How does a small antibody domain hold on to a surface that is greasy in one spot, acidic in another and lined with exposed backbone in between? The target here is the head-tail adaptor of bacteriophage SPP1. The site lies mostly on its strands, where leucine, valine and tyrosine side chains offer a hydrophobic, partly aromatic surface. Beside them sits a glutamate, whose negative charge invites a positive or hydrogen-bonding partner. Threonine, histidine and serine add polar groups, and parts of the backbone are open to hydrogen bonds. A good binder has to serve all of these at once.

The target's sequence is: MRPVSIGVEPTAATLTTVYTVPTGYYAKMNLMYIHNAGSGSKYITVQWIDTSASATHDILNQYSMNAKTYLQFNGGAYIVLEEGDQIKIETESGSVFTFLATFEETGLTRQ

The binder is a nanobody, a single antibody domain that makes contact largely through three loops, CDR1 to CDR3. Its starting sequence is: DVQLVESGGGLVQPGGSLRLSCAASESIAGINMLAWYRQGPGEQRELVAVIFRRGNTVYADSVKGRFTISRDNAKNMVYLLMSNLRPEDTAVYYCNRNSREPWGQGTQVTVSS

The predicted pose of the binder on its target:
Amino acid sequence: MRPVSIGVEPTAATLTTVYTVPTGYYAKMNLMYIHNAGSGSKYITVQWIDTSASATHDILNQYSMNAKTYLQFNGGAYIVLEEGDQIKIETESGSVFTFLATFEETGLTRQ
Amino acid sequence: DVQLVESGGGLVQPGGSLRLSCAASESIAGINMLAWYRQGPGEQRELVAVIFRRGNTVYADSVKGRFTISRDNAKNMVYLLMSNLRPEDTAVYYCNRNSREPWGQGTQVTVSS
């Protein structure tokens, strides 16, 4: 198992791939931190791209956040991502967000 | 491209304080995420503190209220001020942008009981 930390300030109104699970691994997403660093209420979408099922799951769908507030998810709940799965984010036009996620990557056993 | 070199580690007594420094080879003003990590004996490397270019910070629960991350873009420095140190803070401390290769050599912090 290896820990990974990814921090970004996404370009507003742009669907941005934050993380792709590397070949040969699966991953647990165990921290998500989202901060609206801007001056007004703005929304963020966070998506889990389930590559094997060719499906997109909204973790947050246009979730509105007040200026200068943050959300942080950690503790006992986590999302398991399979090989090739992705986390993508998209923020509202004119927004300024910071986003942090951490993962634990585990090598796949081949037998 | 950016080289990050850790320094300022040492031997301290429990309850003591220490400031770690991270010198960057290039400007950090445009680098969004800078962070400190640590790896204790027999443990995985773990995230300790994050600072974003806009100044907001995130801390591991184990260090909240005791550690402070800061950045000085004019000096191309990242700092970790550690207060009220405990034996379990003993680790090699690393500075990096994300969890990306290559890692520096780190700086050893040892808190002797």

Residues are numbered sequentially along each chain. Everything here is computed, not measured: the structures are models, and each effect on binding comes from a structure prediction model's scoring of the interface.

In the starting model, the binder's M33 (CDR1) rests against the target's G7 and L100. In CDR2, F52 covers Y33 and T98, R53 and R54 both form salt bridges with E9, N56 hydrogen-bonds to Y33, H35 and T98, and V58 touches Y33 and L100. In CDR3, N98 and S99 reach the backbone of G7 and S5. Each step below makes one or more replacements in the parent sequence, meaning the best design so far. Try answering each question before reading on.

Is binding impaired by N32V, a replacement in CDR1? Not at all; it is predicted to be enhanced. N32 only grazes the target's G7, V8 and E9, while V32 settles against V8 and E9. The likely reason is that a hydrophobic side chain suits V8 better than a polar one does. Nearby, F52 gains contact with L100. V32 joins the parent sequence.

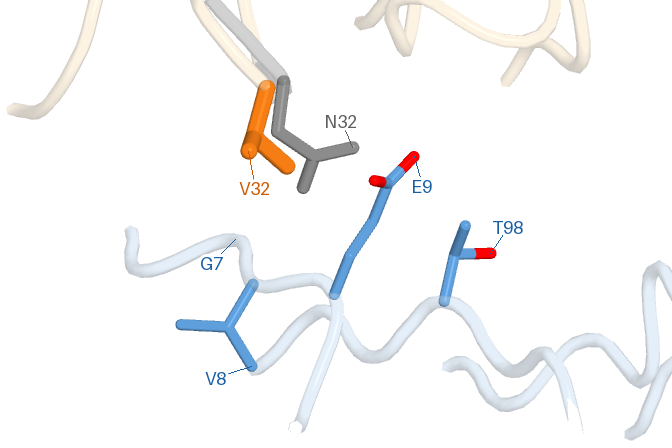
N32V beside the target's G7, V8, E9 and T98, with the old side chain in gray, the new one in orange and the target's residues in blue. Throughout, dashed lines are the polar contacts of just the one model drawn; the description keeps to bonds found in a majority of the models.

Quick sanity check on N56H and V58Y, made together in CDR2: gain, loss or wash? Loss, the model predicts. N56 bonds to the target's Y33, H35 and T98, whereas H56 keeps only the bond to Y33, though it also lies against that ring. Y58 reaches further than V58, adding L31 and Q72 to Y33 and L100. The lost hydrogen bonds may outweigh the extra surface, but the pair alone cannot show which replacement is responsible. The parent sequence stays as it was.

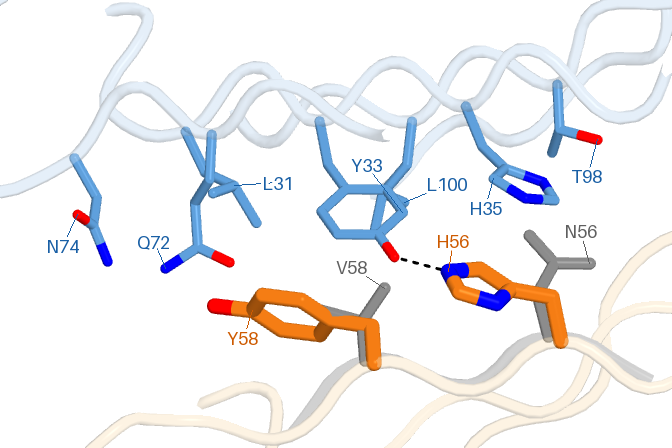
V58Y and N56H near the target's L31, Y33, H35, Q72, N74, T98 and L100.

Briefly: V32H in CDR1 with S99M in CDR3, and binding? The pair impairs it badly, by prediction. In the parent sequence, V32 touches the target's V8 and E9, while S99 hydrogen-bonds to the backbone of P3 and S5 and sits against V4. With both replaced, the model finds no placement it trusts, so there are no new contacts to read. One plausible factor is that methionine cannot make serine's side-chain hydrogen bonds. The parent sequence is kept.

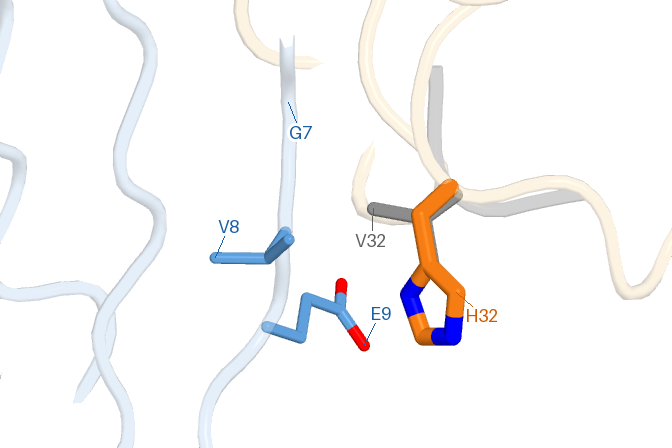
V32H laid onto the earlier design's pose, near the target's G7, V8 and E9.

Is binding impaired by N56H on its own? Yes, it is predicted to be impaired. As in the earlier pair, H56 bonds to the target's Y33 and rests on Y33 and H35, but the hydrogen bonds to H35 and T98 are gone. Trading those polar contacts for ring contact appears to be a poor bargain in this setting. N56 remains in the parent sequence.

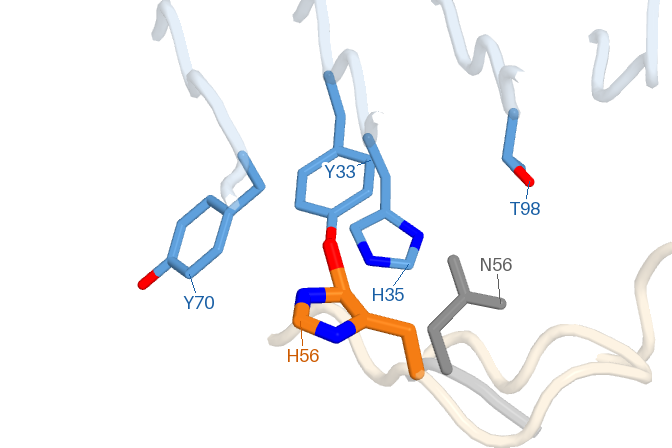
N56H beside the target's Y33, H35, Y70 and T98.

Quick sanity check on N98Y and R100W, both in CDR3: gain, loss or wash? A large predicted loss. N98 only brushes the target's S5 here, but R100 forms a salt bridge with E105. Tryptophan carries no charge to replace that one, and two bulky rings may simply not fit. The model offers no dependable pose for the pair, so their separate effects stay unknown. Neither is carried forward.

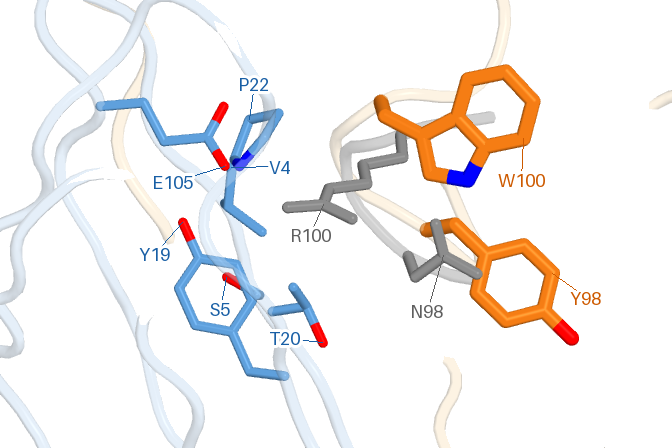
R100W and N98Y laid onto the earlier design's pose, near the target's V4, S5, Y19, T20, P22 and E105.

Briefly: V32E and M33L, neighbors in CDR1, and binding? Together they impair it severely in the model's estimate. V32 lies against the target's V8 and E9, and M33 against G7 and L100. A glutamate at position 32 would bring a negative charge towards E9, which is already negative, and that repulsion may contribute. The new pose is too uncertain to confirm it, and M33L is not tested alone. The parent sequence keeps V32 and M33.

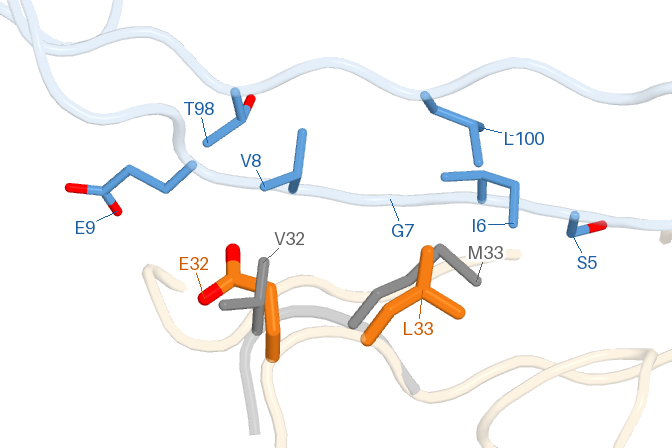
V32E and M33L near the target's S5, I6, G7, V8, E9, T98 and L100.

Is binding impaired by three CDR2 replacements at once, R53T, R54Y and V58Y? No, the prediction is that it is enhanced. Both arginine salt bridges to the target's E9 disappear, yet T53 still hydrogen-bonds to E9 through its side chain and its backbone. Y54 touches E9, A37, V96 and T98, and Y58 spreads over L31, Y33, Q72 and L100. The added aromatic contact may repay the lost charge pairing, though the three cannot be credited separately. All three join the parent sequence.

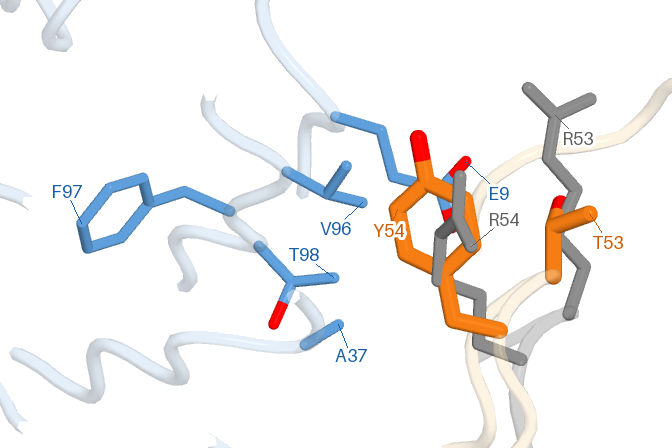
R54Y and R53T beside the target's E9, A37, V96, F97 and T98.

Quick sanity check on V32D in CDR1 with N56H in CDR2: gain, loss or wash? Loss, according to the model. D32 hydrogen-bonds to the backbone of the target's E9 but gives up V8 and places its negative charge close to E9's own. H56 keeps bonds to Y33 and H35 and loses the one to T98. Y54 also lets go of A37 and T98. Like charges side by side are a probable cost, though the two replacements are not separated. The parent sequence is unchanged.

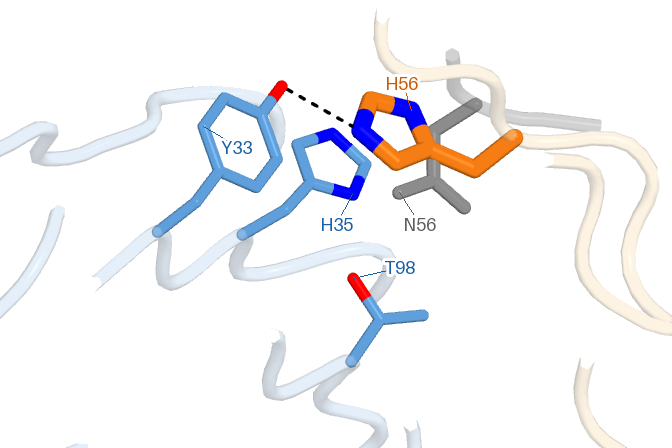
N56H near the target's Y33, H35 and T98.

Briefly: T53R and Y58W, both in CDR2, and binding? They improve it, by prediction. R53 restores the salt bridge with the target's E9 in place of threonine's hydrogen bonds. W58 still covers L31, Y33 and L100, and now hydrogen-bonds to Q72. Opposite charges at E9 and a larger aromatic surface over the hydrophobic patch both look helpful, but the credit is shared. R53 and W58 enter the parent sequence, beside Y54.

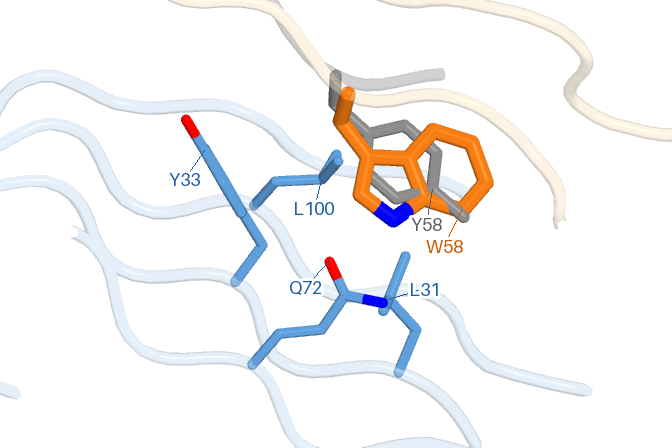
Y58W beside the target's L31, Y33, Q72 and L100.

Is binding impaired by F52L and R53L, side by side in CDR2? Yes, and the predicted damage is large. F52 touches the target's G7, Y33, T98 and L100, while R53 holds E9 by a salt bridge. Leucine has neither an aromatic ring nor a charge, so both kinds of contact are put at risk. The model cannot place the new side chains reliably, and the pair does not say which loss matters more. F52 and R53 stay.

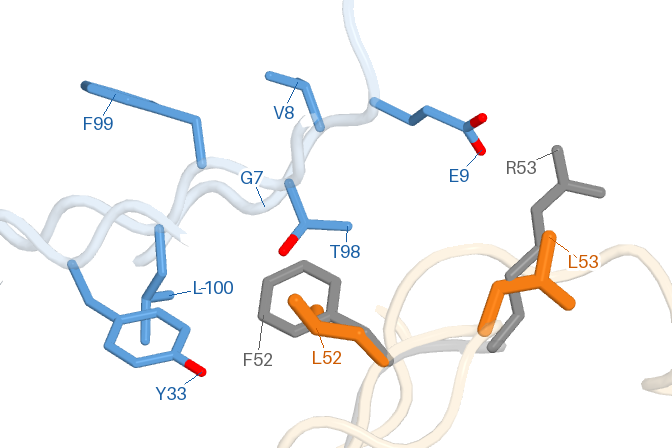
F52L and R53L laid onto the earlier design's pose, near the target's G7, V8, E9, Y33, T98, F99 and L100.

Quick sanity check on Y54R and W58V in CDR2 with N98D in CDR3: gain, loss or wash? Loss, as the model sees it. R54 makes a salt bridge with the target's E9 but drops A37 and T98. V58 keeps Y33 and L100 and loses L31 and the bond to Q72. D98, like N98, hardly makes contact. The smaller side chain at position 58 is a reasonable suspect, but three replacements leave the cause open. None is adopted.

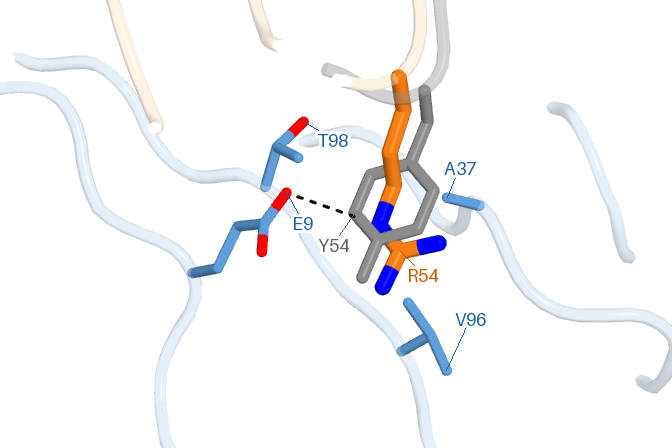
Y54R near the target's E9, A37, V96 and T98.

Briefly: Y54R alone, and binding? No real effect is predicted. Y54 hydrogen-bonds to the target's E9 and lies against E9, A37, V96 and T98. R54 gives up T98 but gains a salt bridge with E9, so one favorable contact seems to stand in for another. The parent sequence keeps Y54.

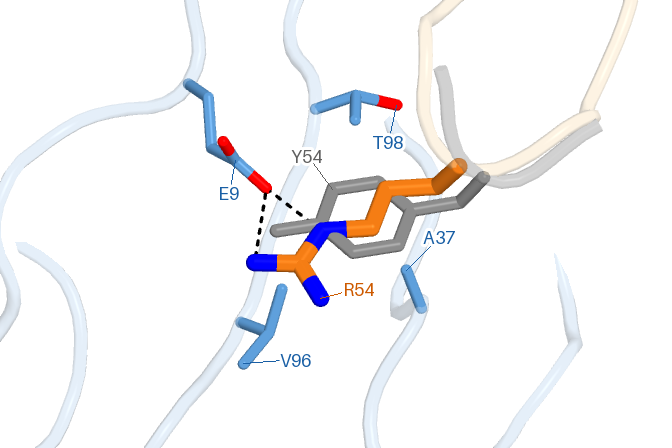
Y54R beside the target's E9, A37, V96 and T98.

Is binding impaired by Y54R combined with N56H? No, it is predicted to be enhanced. R54 now hydrogen-bonds to the backbone of the target's F97 through its side chain and to E9 through its own backbone. H56 bonds to Y33 and lies against Y33, H35 and T98. Since Y54R alone changes little, the gain seems to depend on H56, perhaps through its ring contacts. Yet N56H loses when tried alone earlier, with V58 beside it instead of W58, so its value appears to depend on its surroundings. R54 and H56 join the parent sequence.

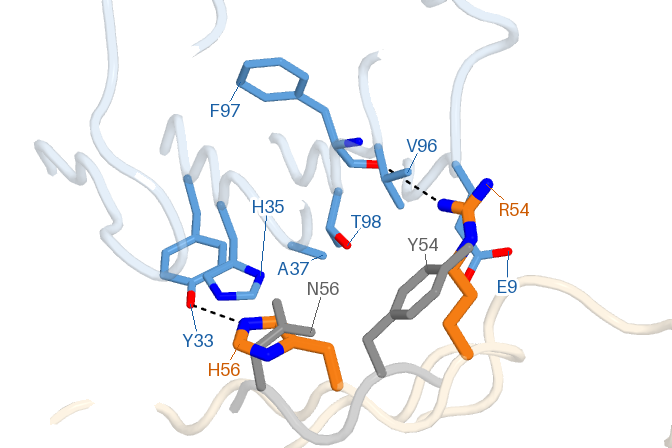
Y54R and N56H near the target's E9, Y33, H35, A37, V96, F97 and T98.

Quick sanity check on W58V in CDR2 with N98D in CDR3: gain, loss or wash? A large loss, by prediction. V58 keeps the target's Y33 and L100 but misses L31 and the hydrogen bond to Q72. D98 only skims S5, I6 and G7. Elsewhere, M33 and F52 lose G7, and L47 loses L100. Shrinking the side chain at position 58 probably uncovers hydrophobic surface, though D98 could share the blame. The parent sequence holds.

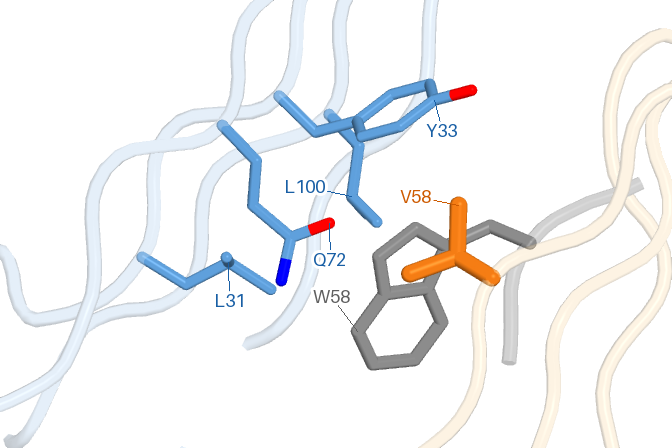
W58V beside the target's L31, Y33, Q72 and L100.

Briefly: F52L and T57D, both in CDR2, and binding? They impair it heavily in the model. F52 covers the target's G7, E9 and T98, while L52 reaches only Y33 and T98. T57 merely brushes Y33, and D57 has no lasting contact. R53 and R54 also lose their backbone hydrogen bonds to E9. Leucine's smaller, non-aromatic side chain may fill the site less well, but T57D is not isolated. F52 and T57 are retained.

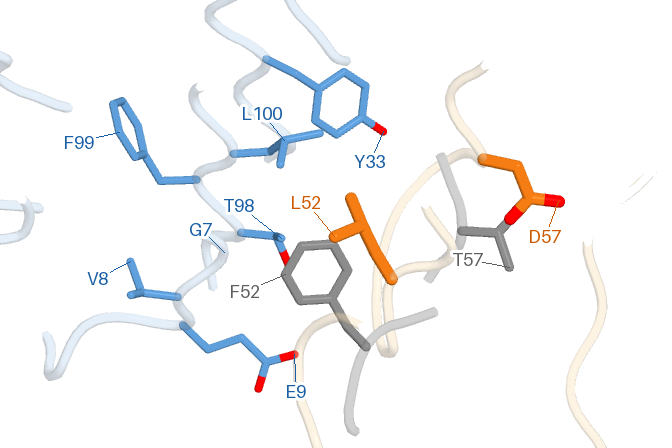
F52L and T57D near the target's G7, V8, E9, Y33, T98, F99 and L100.

Is binding impaired by R100K in CDR3? No, it is predicted to be preserved. R100 now has only slight contact with the target's V4, Y19 and E105, and K100 has none that lasts. Lysine keeps the positive charge, and there is little contact to lose. With no gain to carry forward, R100 stays.

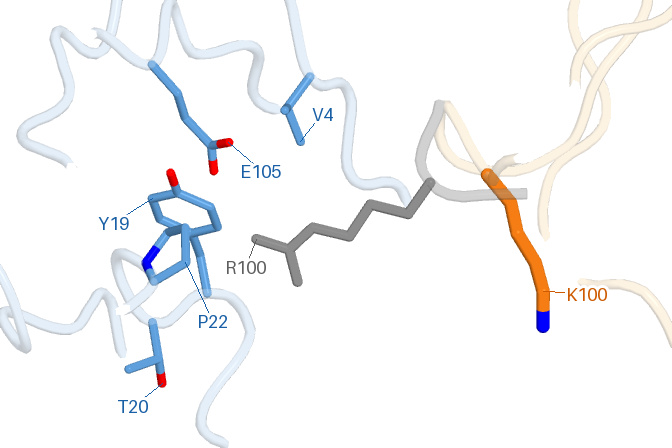
R100K beside the target's V4, Y19, T20, P22 and E105.

Quick sanity check on R53Y in CDR2: gain, loss or wash? A large predicted loss, and this time from a single replacement. R53 holds the target's E9 with a salt bridge and a backbone hydrogen bond, while Y53 scarcely meets it. Tyrosine has no positive charge to offer the glutamate, which probably explains much of the fall. R53 stays in the parent sequence.

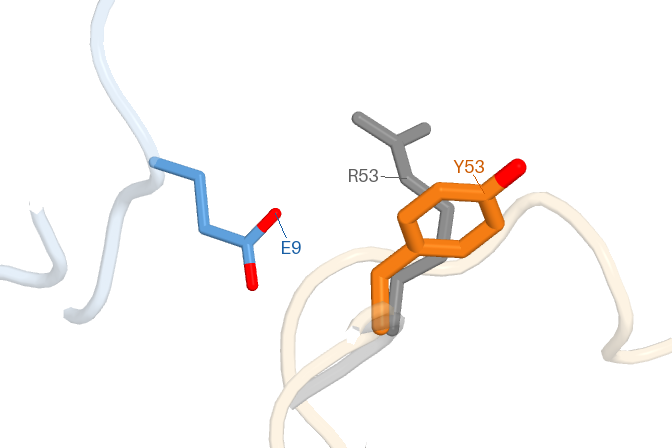
R53Y near the target's E9.

The overall best is therefore the parent sequence that carries V32, H56 and W58, with R53 and R54 back as they were at the start. It is predicted to bind far better than the starting design, and the model is confident in its interface. Its sequence is: DVQLVESGGGLVQPGGSLRLSCAASESIAGIVMLAWYRQGPGEQRELVAVIFRRGHTWYADSVKGRFTISRDNAKNMVYLLMSNLRPEDTAVYYCNRNSREPWGQGTQVTVSS

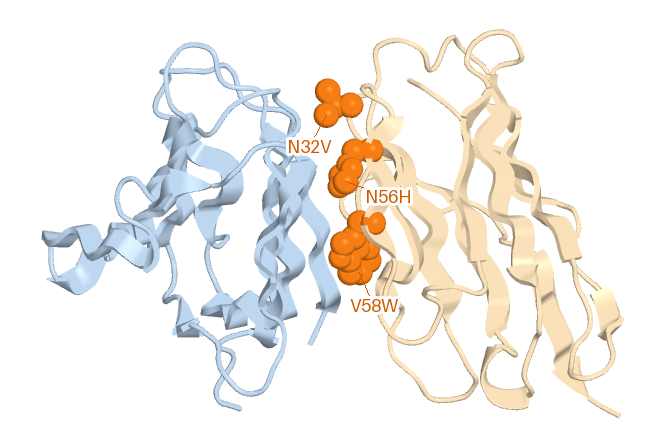
The whole complex, with the target in pale blue, the binder in pale orange and the side chains that differ from the start as orange spheres.

What does this target want from a binder? The predictions favor a hydrophobic side chain at position 32, against the target's V8 and E9. Valine gains there alone, while histidine, glutamate and aspartate each appear only in losing pairs. Acidic residues near E9 look best avoided.

At position 53, they favor a side chain that holds E9. Arginine does so by charge, and threonine by hydrogen bonds in a winning combination. Tyrosine loses the contact and fares far worse. Position 54 is more forgiving, since arginine and tyrosine come out about equal in the one direct test.

Position 58 favors a large aromatic side chain over L31, Y33 and L100, and tryptophan adds a bond to Q72. Comparing designs across steps supports tryptophan over valine, though no single step isolates it. Histidine at position 56 gains only with W58 in place; beside valine or tyrosine, it appears in losing designs.

The remaining advice is more tentative. F52 is worth keeping as an aromatic anchor, as leucine fails there in two pairs. M33, N98 and S99 are also safer left alone, because their replacements appear only in losing combinations. Position 100 tolerates lysine, whereas tryptophan there belongs to a pair that fails badly. In short, the predictions favor positive charge or hydrogen bonding at E9, broad aromatic cover over the hydrophobic strands, and small polar contacts kept along the backbone near S5.